Our target today is a DUF465 domain-containing protein from Deferribacterales, a member of a family whose function is unknown; the stretch we're using may be just one domain of it. The binder is a nanobody, a single antibody domain that makes contact mostly through three loops, CDR1, CDR2 and CDR3. Here are the two chains, numbered straight along each sequence as shown.

Target: MLKVENELVEKMVQTDQDFRKLFEAHISFEQDLEALYSLKYFPPEVEAKIKEIKISKLRGKDKMEMLLAQKKSENNK

Starting binder: QVQLVESGGGLAKPGGSLRLSCVATGTSVSLGIVGWYRQAPGKDRELVAEIYSSGGTKYADSVKGRFTISRDDAKNAVYLQMSDLKSEDTAVYYCNIFEVGPALSREDFGNYWGQGTRVTVSS

Predicted starting complex, target first:
Amino acid sequence: MLKVENELVEKMVQTDQDFRKLFEAHISFEQDLEALYSLKYFPPEVEAKIKEIKISKLRGKDKMEMLLAQKKSENNK
Amino acid sequence: QVQLVESGGGLAKPGGSLRLSCVATGTSVSLGIVGWYRQAPGKDRELVAEIYSSGGTKYADSVKGRFTISRDDAKNAVYLQMSDLKSEDTAVYYCNIFEVGPALSREDFGNYWGQGTRVTVSS
Repeated sequence: MLKVENELVEKMVQTDQDFRKLFEAHISFEQDLEALYSLKYFPPEVEAKIKEIKISKLRGKDKMEMLLAQKKSENNK
Repeated sequence: QVQLVESGGGLAKPGGSLRLSCVATGTSVSLGIVGWYRQAPGKDRELVAEIYSSGGTKYADSVKGRFTISRDDAKNAVYLQMSDLKSEDTAVYYCNIFEVGPALSREDFGNYWGQGTRVTVSS
């Protein structure tokens, strides 16, 4: 549907170092969560780690969305 | 306050080895992306190696098979083991932490740099 969004993401990963790092961190956090969710039980320290990673992932995603919106505005001029 | 202190640089001969260390305070090396960059005289700073929270790594093509990044979460430290050094590796090496961890403010994320440690490789 929004083909421009996917192309912009790919361009930003290649051309904006902060965006690339946010993108790579996002992938890494997903891998961390997958590993933690595969455990047999969740003592409080594991639950705290899951929460910490989810917050970090959301923060990173929000920042990426802001950078994309800023770039879309620049491109439409 | 975040501080990154690099050490381990110096003079090496071609084919030699050095181990760089970066010890962090005020932030965690285990959450986000931690890495090494280098800048040779007259050139732009370039990525050397990164290590992610998951333990995954990324290396510049020019150092693959010769350099190894590692992390010690207990010491809050990151290392770069450099082997088979070449004159092209001569540069100032910078530790970098890109923090995306939980923050009290949603506007905060940190991109922290050390002051650098010099590596000179000459015959």

The site is helical and draws on two stretches of the target, roughly Q17 to D32 and K49 to M66. It mixes greasy residues such as L22, A25 and F29 with many charges: R20, K21, R59 and K63 are positive, while D18, E24, D32 and D62 are negative. Everything I show you, structures and outcomes alike, is computed rather than measured, so real experiments could tell a different story.

The starting nanobody is our first reference. Each variant is compared with the reference of the moment, and replaces it only if it is predicted to bind better.

The first variant makes two swaps, I33L in CDR1 and F98Q in CDR3. In summary, the pair is a large predicted setback, and the reference stays. In the reference, the binder's I33 packs against target K21 and A25, while F98 lies against D18, K21 and L22. With both changed, the model can't place either new side chain reliably. Q98 is polar and has no ring, which may suit the greasy part of that surface poorly, but this pair can't tell us which swap does the harm.

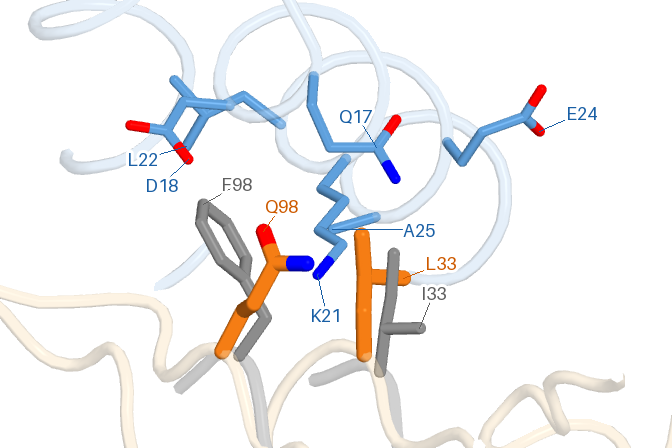
I33L and F98Q laid onto the earlier design's pose, with the old side chains gray, the new ones orange, and target residues including K21, L22 and A25 in blue. Only one of the repeated predictions is pictured each time, with dashes for its possible hydrogen bonds; the text follows the consensus of the predictions, so the two can differ.

Next, F98V on its own. Predicted binding to the target is badly impaired, so we keep the reference. F98 again starts out against D18, K21 and L22, and V98 has no trustworthy placement there. Valine is greasy too, but it is smaller and has no aromatic ring, so it probably covers less of this surface.

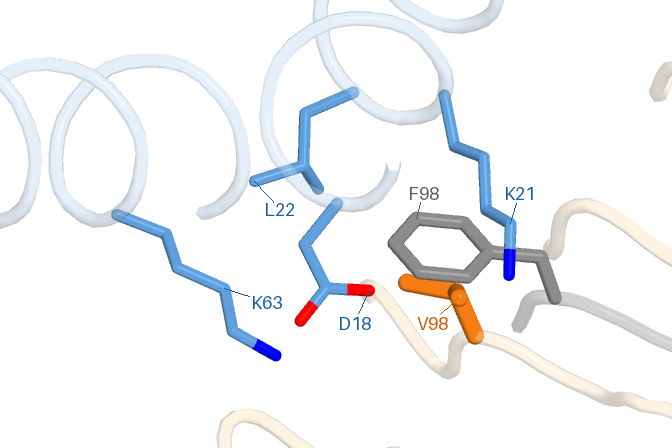
F98V, with target residues D18, K21, L22 and K63.

Now S54R in CDR2 together with P102A in CDR3. The predicted affinity of this variant comes out behind the reference, which stays. S54 is a busy little residue: it hydrogen-bonds to target S28 and Q31, packs on S28, and its backbone bonds to S28 and D32. P102 packs on E52. Neither replacement is placed with confidence. Arginine may simply be too bulky where a small serine sat, though the two swaps aren't separated here.

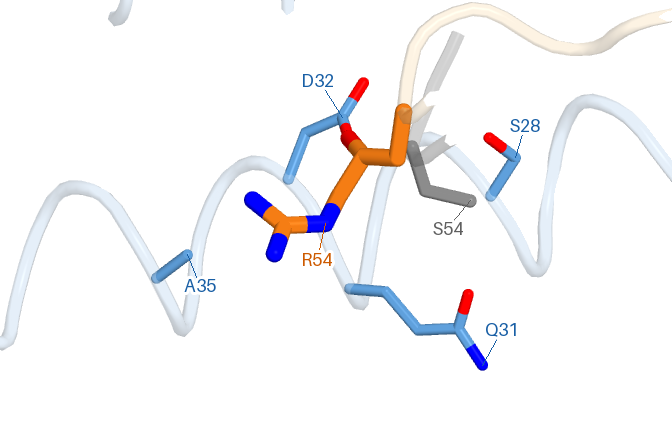
S54R, with target residues S28, Q31, D32 and A35.

The next variant pairs S54T with F98W. With both in place, predicted binding falls sharply, and the reference holds. The contacts at stake are the ones we've just met: S54 with S28, Q31 and D32, and F98 with D18, K21 and L22. The model is unsure of both new side chains. Tryptophan keeps an aromatic character but is larger, so it may not fit the space phenylalanine fills; threonine's share of the loss stays open.

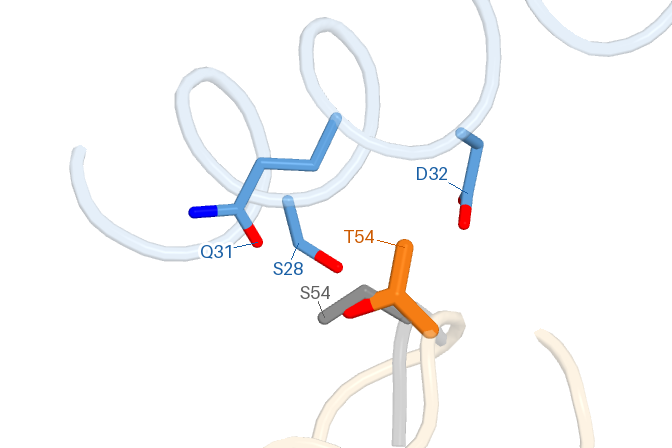
S54T laid onto the earlier design's pose, with target residues S28, Q31 and D32.

Staying in CDR2, we take Y52K and S53E together. In summary, a predicted setback, and the reference is unchanged. Y52 packs on target E24, and K52 does form a salt bridge with that same residue. But S53, which bonds to S28 and D32, becomes a glutamate with no lasting contact. The binder shifts: V100 gains A25 and N111 gains a hydrogen bond to D18, while L31 loses E52 and S54 loses its bonds to S28. One likely problem is E53's negative charge near the equally negative D32.

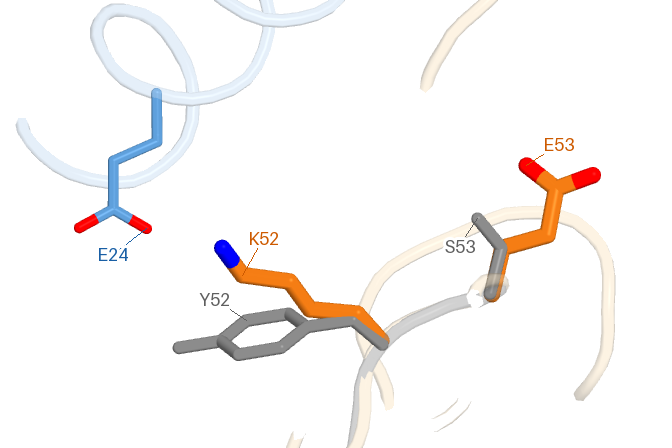
Y52K and S53E with the old binder laid onto the new pose, and target residue E24.

In CDR3, a single swap: G101S. Predicted binding to the target is improved, so S101 goes into the reference. G101 bonds through its backbone to target R59; S101 only grazes S56 and R59. The gains lie nearby, with P102 packing on I55, and the backbones of L104 and E107 bonding to R59 and K63. V100 gives up its packing on L22. Perhaps serine, less flexible than glycine, helps the loop settle, but its own contacts don't explain the gain.

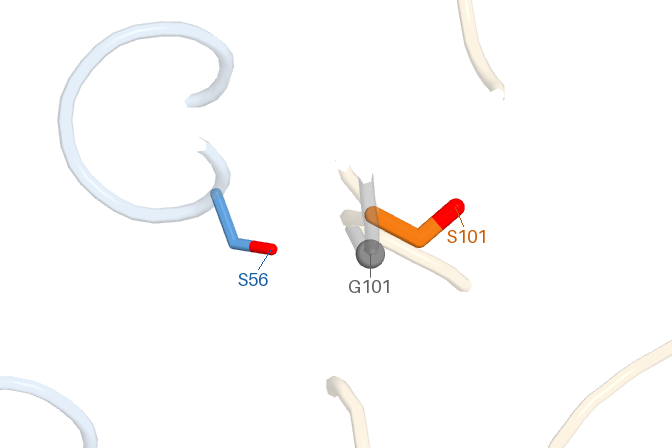
G101S, with target residue S56.

On that new reference, we combine I33V in CDR1 with S105P in CDR3. The predicted affinity comes out ahead of the reference, and both swaps are carried forward. I33 now packs on K21 alone, whereas V33 reaches K21 and A25. S105 just brushes R59, and P105 has no lasting contact at all. Valine is a slightly smaller greasy side chain that may sit more neatly here, but the two swaps arrive together, so neither earns the credit alone.

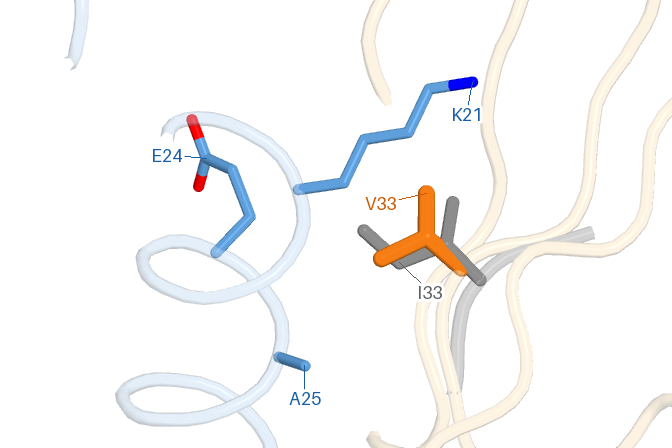
I33V, with target residues K21, E24 and A25.

Back to the same CDR1 position with V33H. With histidine in place, predicted binding falls a long way, and V33 stays in the reference. V33 packs on K21 and A25; H33 has no dependable placement. A polar ring is probably a poor replacement for a compact greasy side chain beside A25.

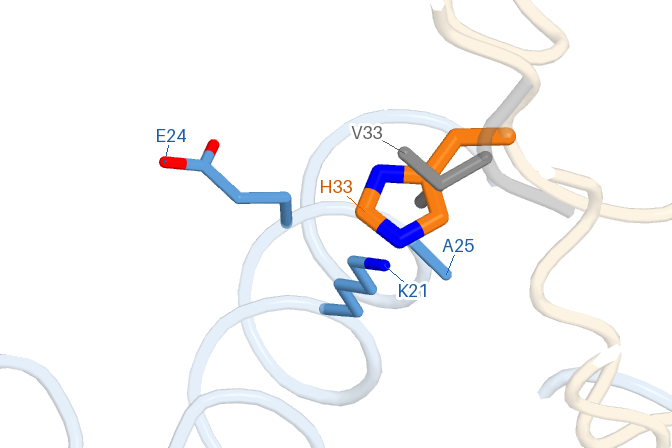
V33H laid onto the earlier design's pose, with target residues K21, E24 and A25.

Over in CDR3, V100H. In summary, a large predicted setback, so V100 remains. V100 packs on target F29 and S56, and its backbone bonds to S56. H100 keeps only glancing contact with S56, R59 and G60. P102 also loses E52, and F109 loses L22. The larger, more polar histidine seems harder to accommodate next to F29.

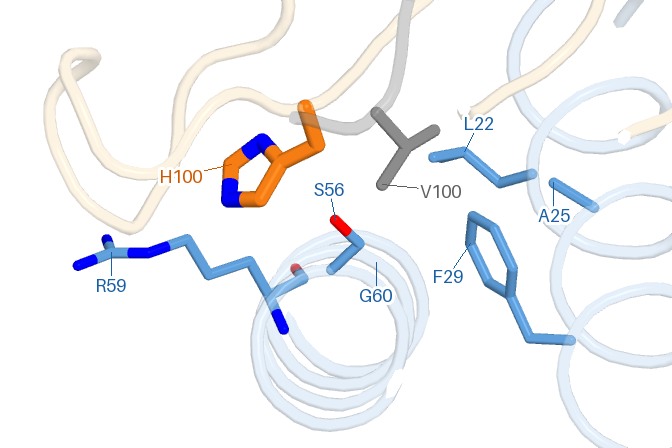
V100H, with target residues L22, A25, F29, S56, R59 and G60.

Now a gentle one, F109Y, also in CDR3. Predicted binding is preserved, about level with the reference, so F109 stays. F109 packs on D18, L22 and K63. Y109 keeps all of that packing and adds a hydrogen bond to D18. The extra hydroxyl may gain little overall because it has to give up contact with water to make that bond.

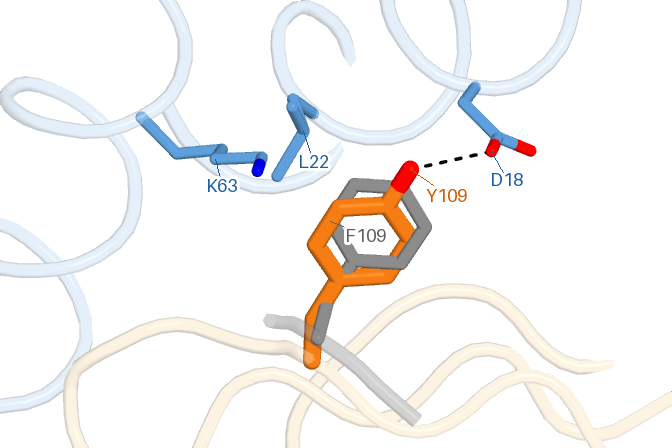
F109Y, with target residues D18, L22 and K63.

The next variant joins V33F in CDR1 to S101Q in CDR3. Its predicted affinity comes out far behind the reference, which is kept. V33 packs on K21 and A25, and S101 now has a backbone bond to R59; the model is confident of neither replacement. Both new side chains are bigger than the old ones, so crowding is a fair suspicion, but we can't assign the loss to one of them.

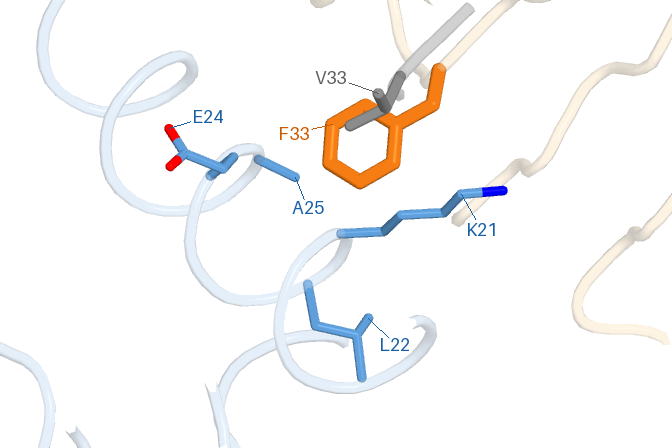
V33F, with target residues K21, L22, E24 and A25.

Next, G56R in CDR2 with V100A in CDR3. With both in place, predicted binding rises, and both enter the reference. G56 has no lasting contact. R56 forms a salt bridge with E24, bonds to E24's backbone and to S28, and packs on I27. V100 gives up F29 and S56, leaving A100 just skimming S56 and G60. S53 and S54 also lose bonds to S28. The new opposite-charge pairing with E24 is a plausible source of the gain, but the variant doesn't isolate it.

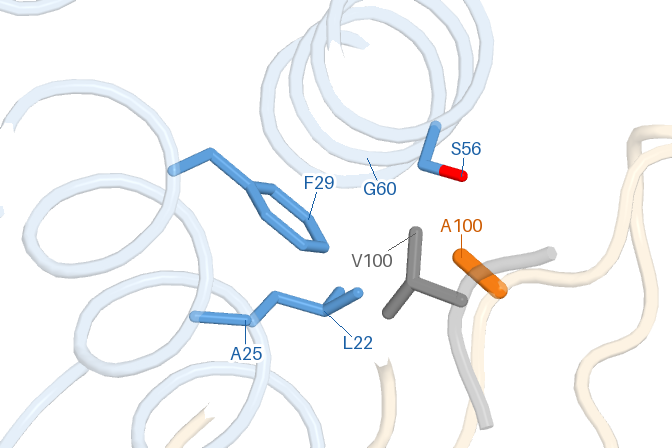
V100A, with target residues L22, A25, F29, S56 and G60.

We return to CDR2 with S54H. In summary, a large predicted setback, and S54 stays. Oddly, H54 keeps the hydrogen bonds and packing with S28 and Q31. What goes is S54's backbone bond to D32, along with R56's bond to S28. Histidine's extra bulk may strain this spot, though the listed contacts hardly account for so large a drop.

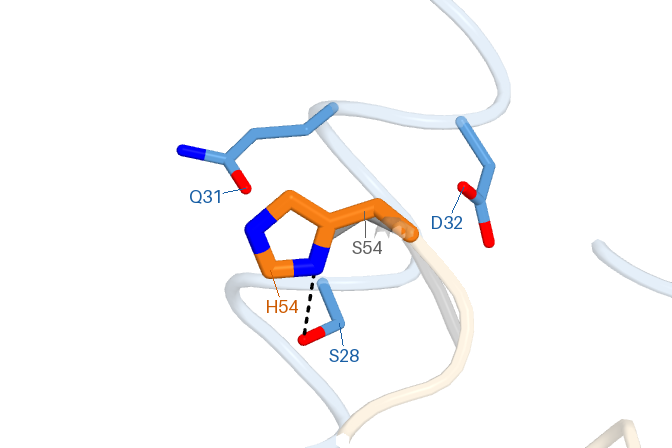
S54H, with target residues S28, Q31 and D32.

P102A now gets a variant to itself. Predicted binding is preserved, roughly even with the reference, so P102 is retained. P102 only touches R59 lightly, and A102 has no lasting contact. Nearby, R106 loses its packing on D62 and E107 its backbone bond to K63. With so little contact at 102 to begin with, a small change there may simply matter little.

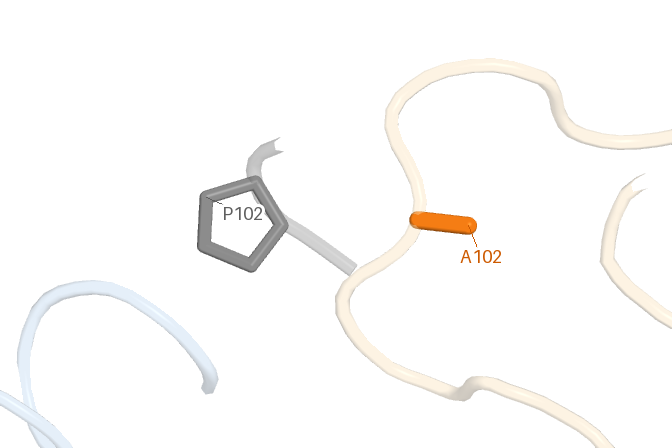
P102A with the old binder laid onto the new pose; no target residue is close enough to be drawn.

Then V33G together with F109Y. The predicted affinity falls far behind the reference, which stands. V33 packs on K21 and A25, F109 on L22 and K63, and neither new residue is placed reliably. F109Y alone came out about even on an earlier reference, so suspicion leans towards glycine, which has no side chain to pack with. That remains an inference across two different backgrounds.

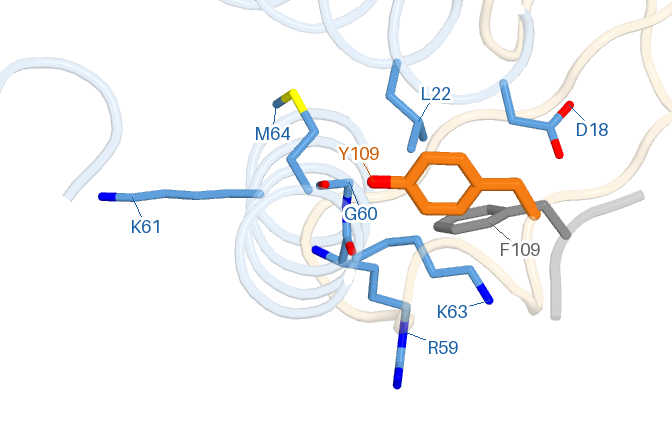
F109Y laid onto the earlier design's pose, with target residues including D18, L22, R59 and K63.

And V33A with E50W, linking CDR1 and CDR2. With these in place, predicted binding drops heavily, and the reference is kept. A33 merely grazes I27 instead of packing on K21 and A25. E50 gives up its salt bridge with R20, while W50 packs on and hydrogen-bonds to Q31. The whole pose is different. Losing the negative charge opposite R20 probably hurts, but the smaller A33 could contribute too.

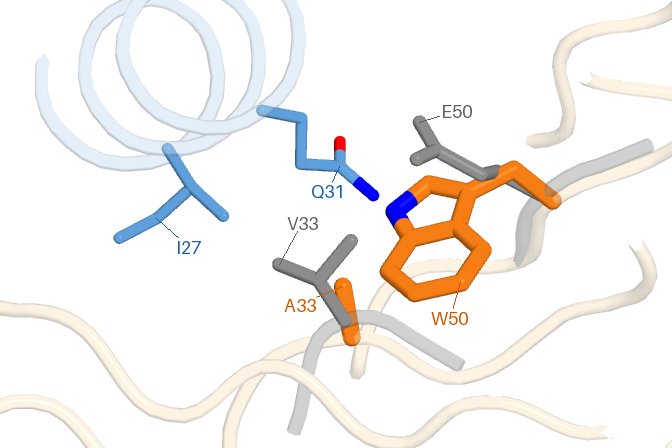
V33A and E50W with the old binder laid onto the new pose, and target residues I27 and Q31.

That was the last variant. The best design is the reference we still hold, carrying I33V, G56R, V100A, G101S and S105P, and it is predicted to bind far better than the starting nanobody.

Best design: QVQLVESGGGLAKPGGSLRLSCVATGTSVSLGVVGWYRQAPGKDRELVAEIYSSGRTKYADSVKGRFTISRDDAKNAVYLQMSDLKSEDTAVYYCNIFEASPALPREDFGNYWGQGTRVTVSS

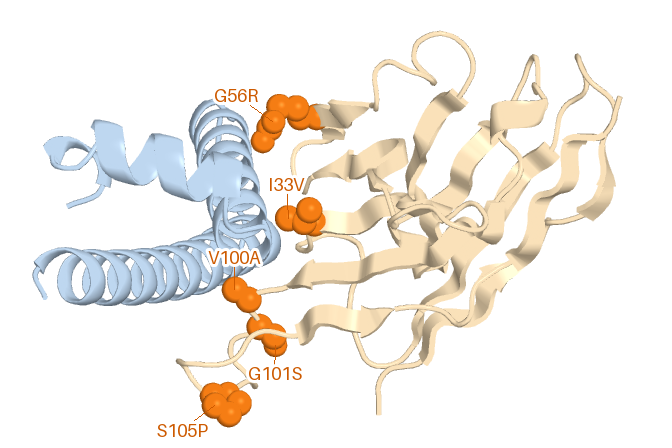
The whole complex, with the target pale blue, the binder pale orange, and the side chains that differ from the start shown as orange spheres.

So what does this target want from a binder? The predictions favor phenylalanine at 98, against D18, K21 and L22: valine alone fails badly, and glutamine and tryptophan fail in pairs. At 33 they favor a compact, branched greasy side chain on K21 and A25. Valine sits in the best design, histidine alone loses heavily, and leucine, phenylalanine, glycine and alanine all appear in losing pairs.

In CDR2, keep a small serine at 54, near S28, Q31 and D32. Histidine alone is costly there, and arginine and threonine lose in company. Charge should answer charge: E50 faces R20, and R56 faces E24, although both were tested only alongside another swap. Avoid adding negative charge at 53, near D32, with the same caution.

In CDR3, serine at 101 is favored on its own evidence. Position 100 seems to want something small, since histidine fails there, while alanine comes in with a winning partner. Proline at 105 likewise shares its credit. Position 109 accepts phenylalanine or tyrosine about equally, and 102 tolerates alanine, so neither looks like the place to seek large gains.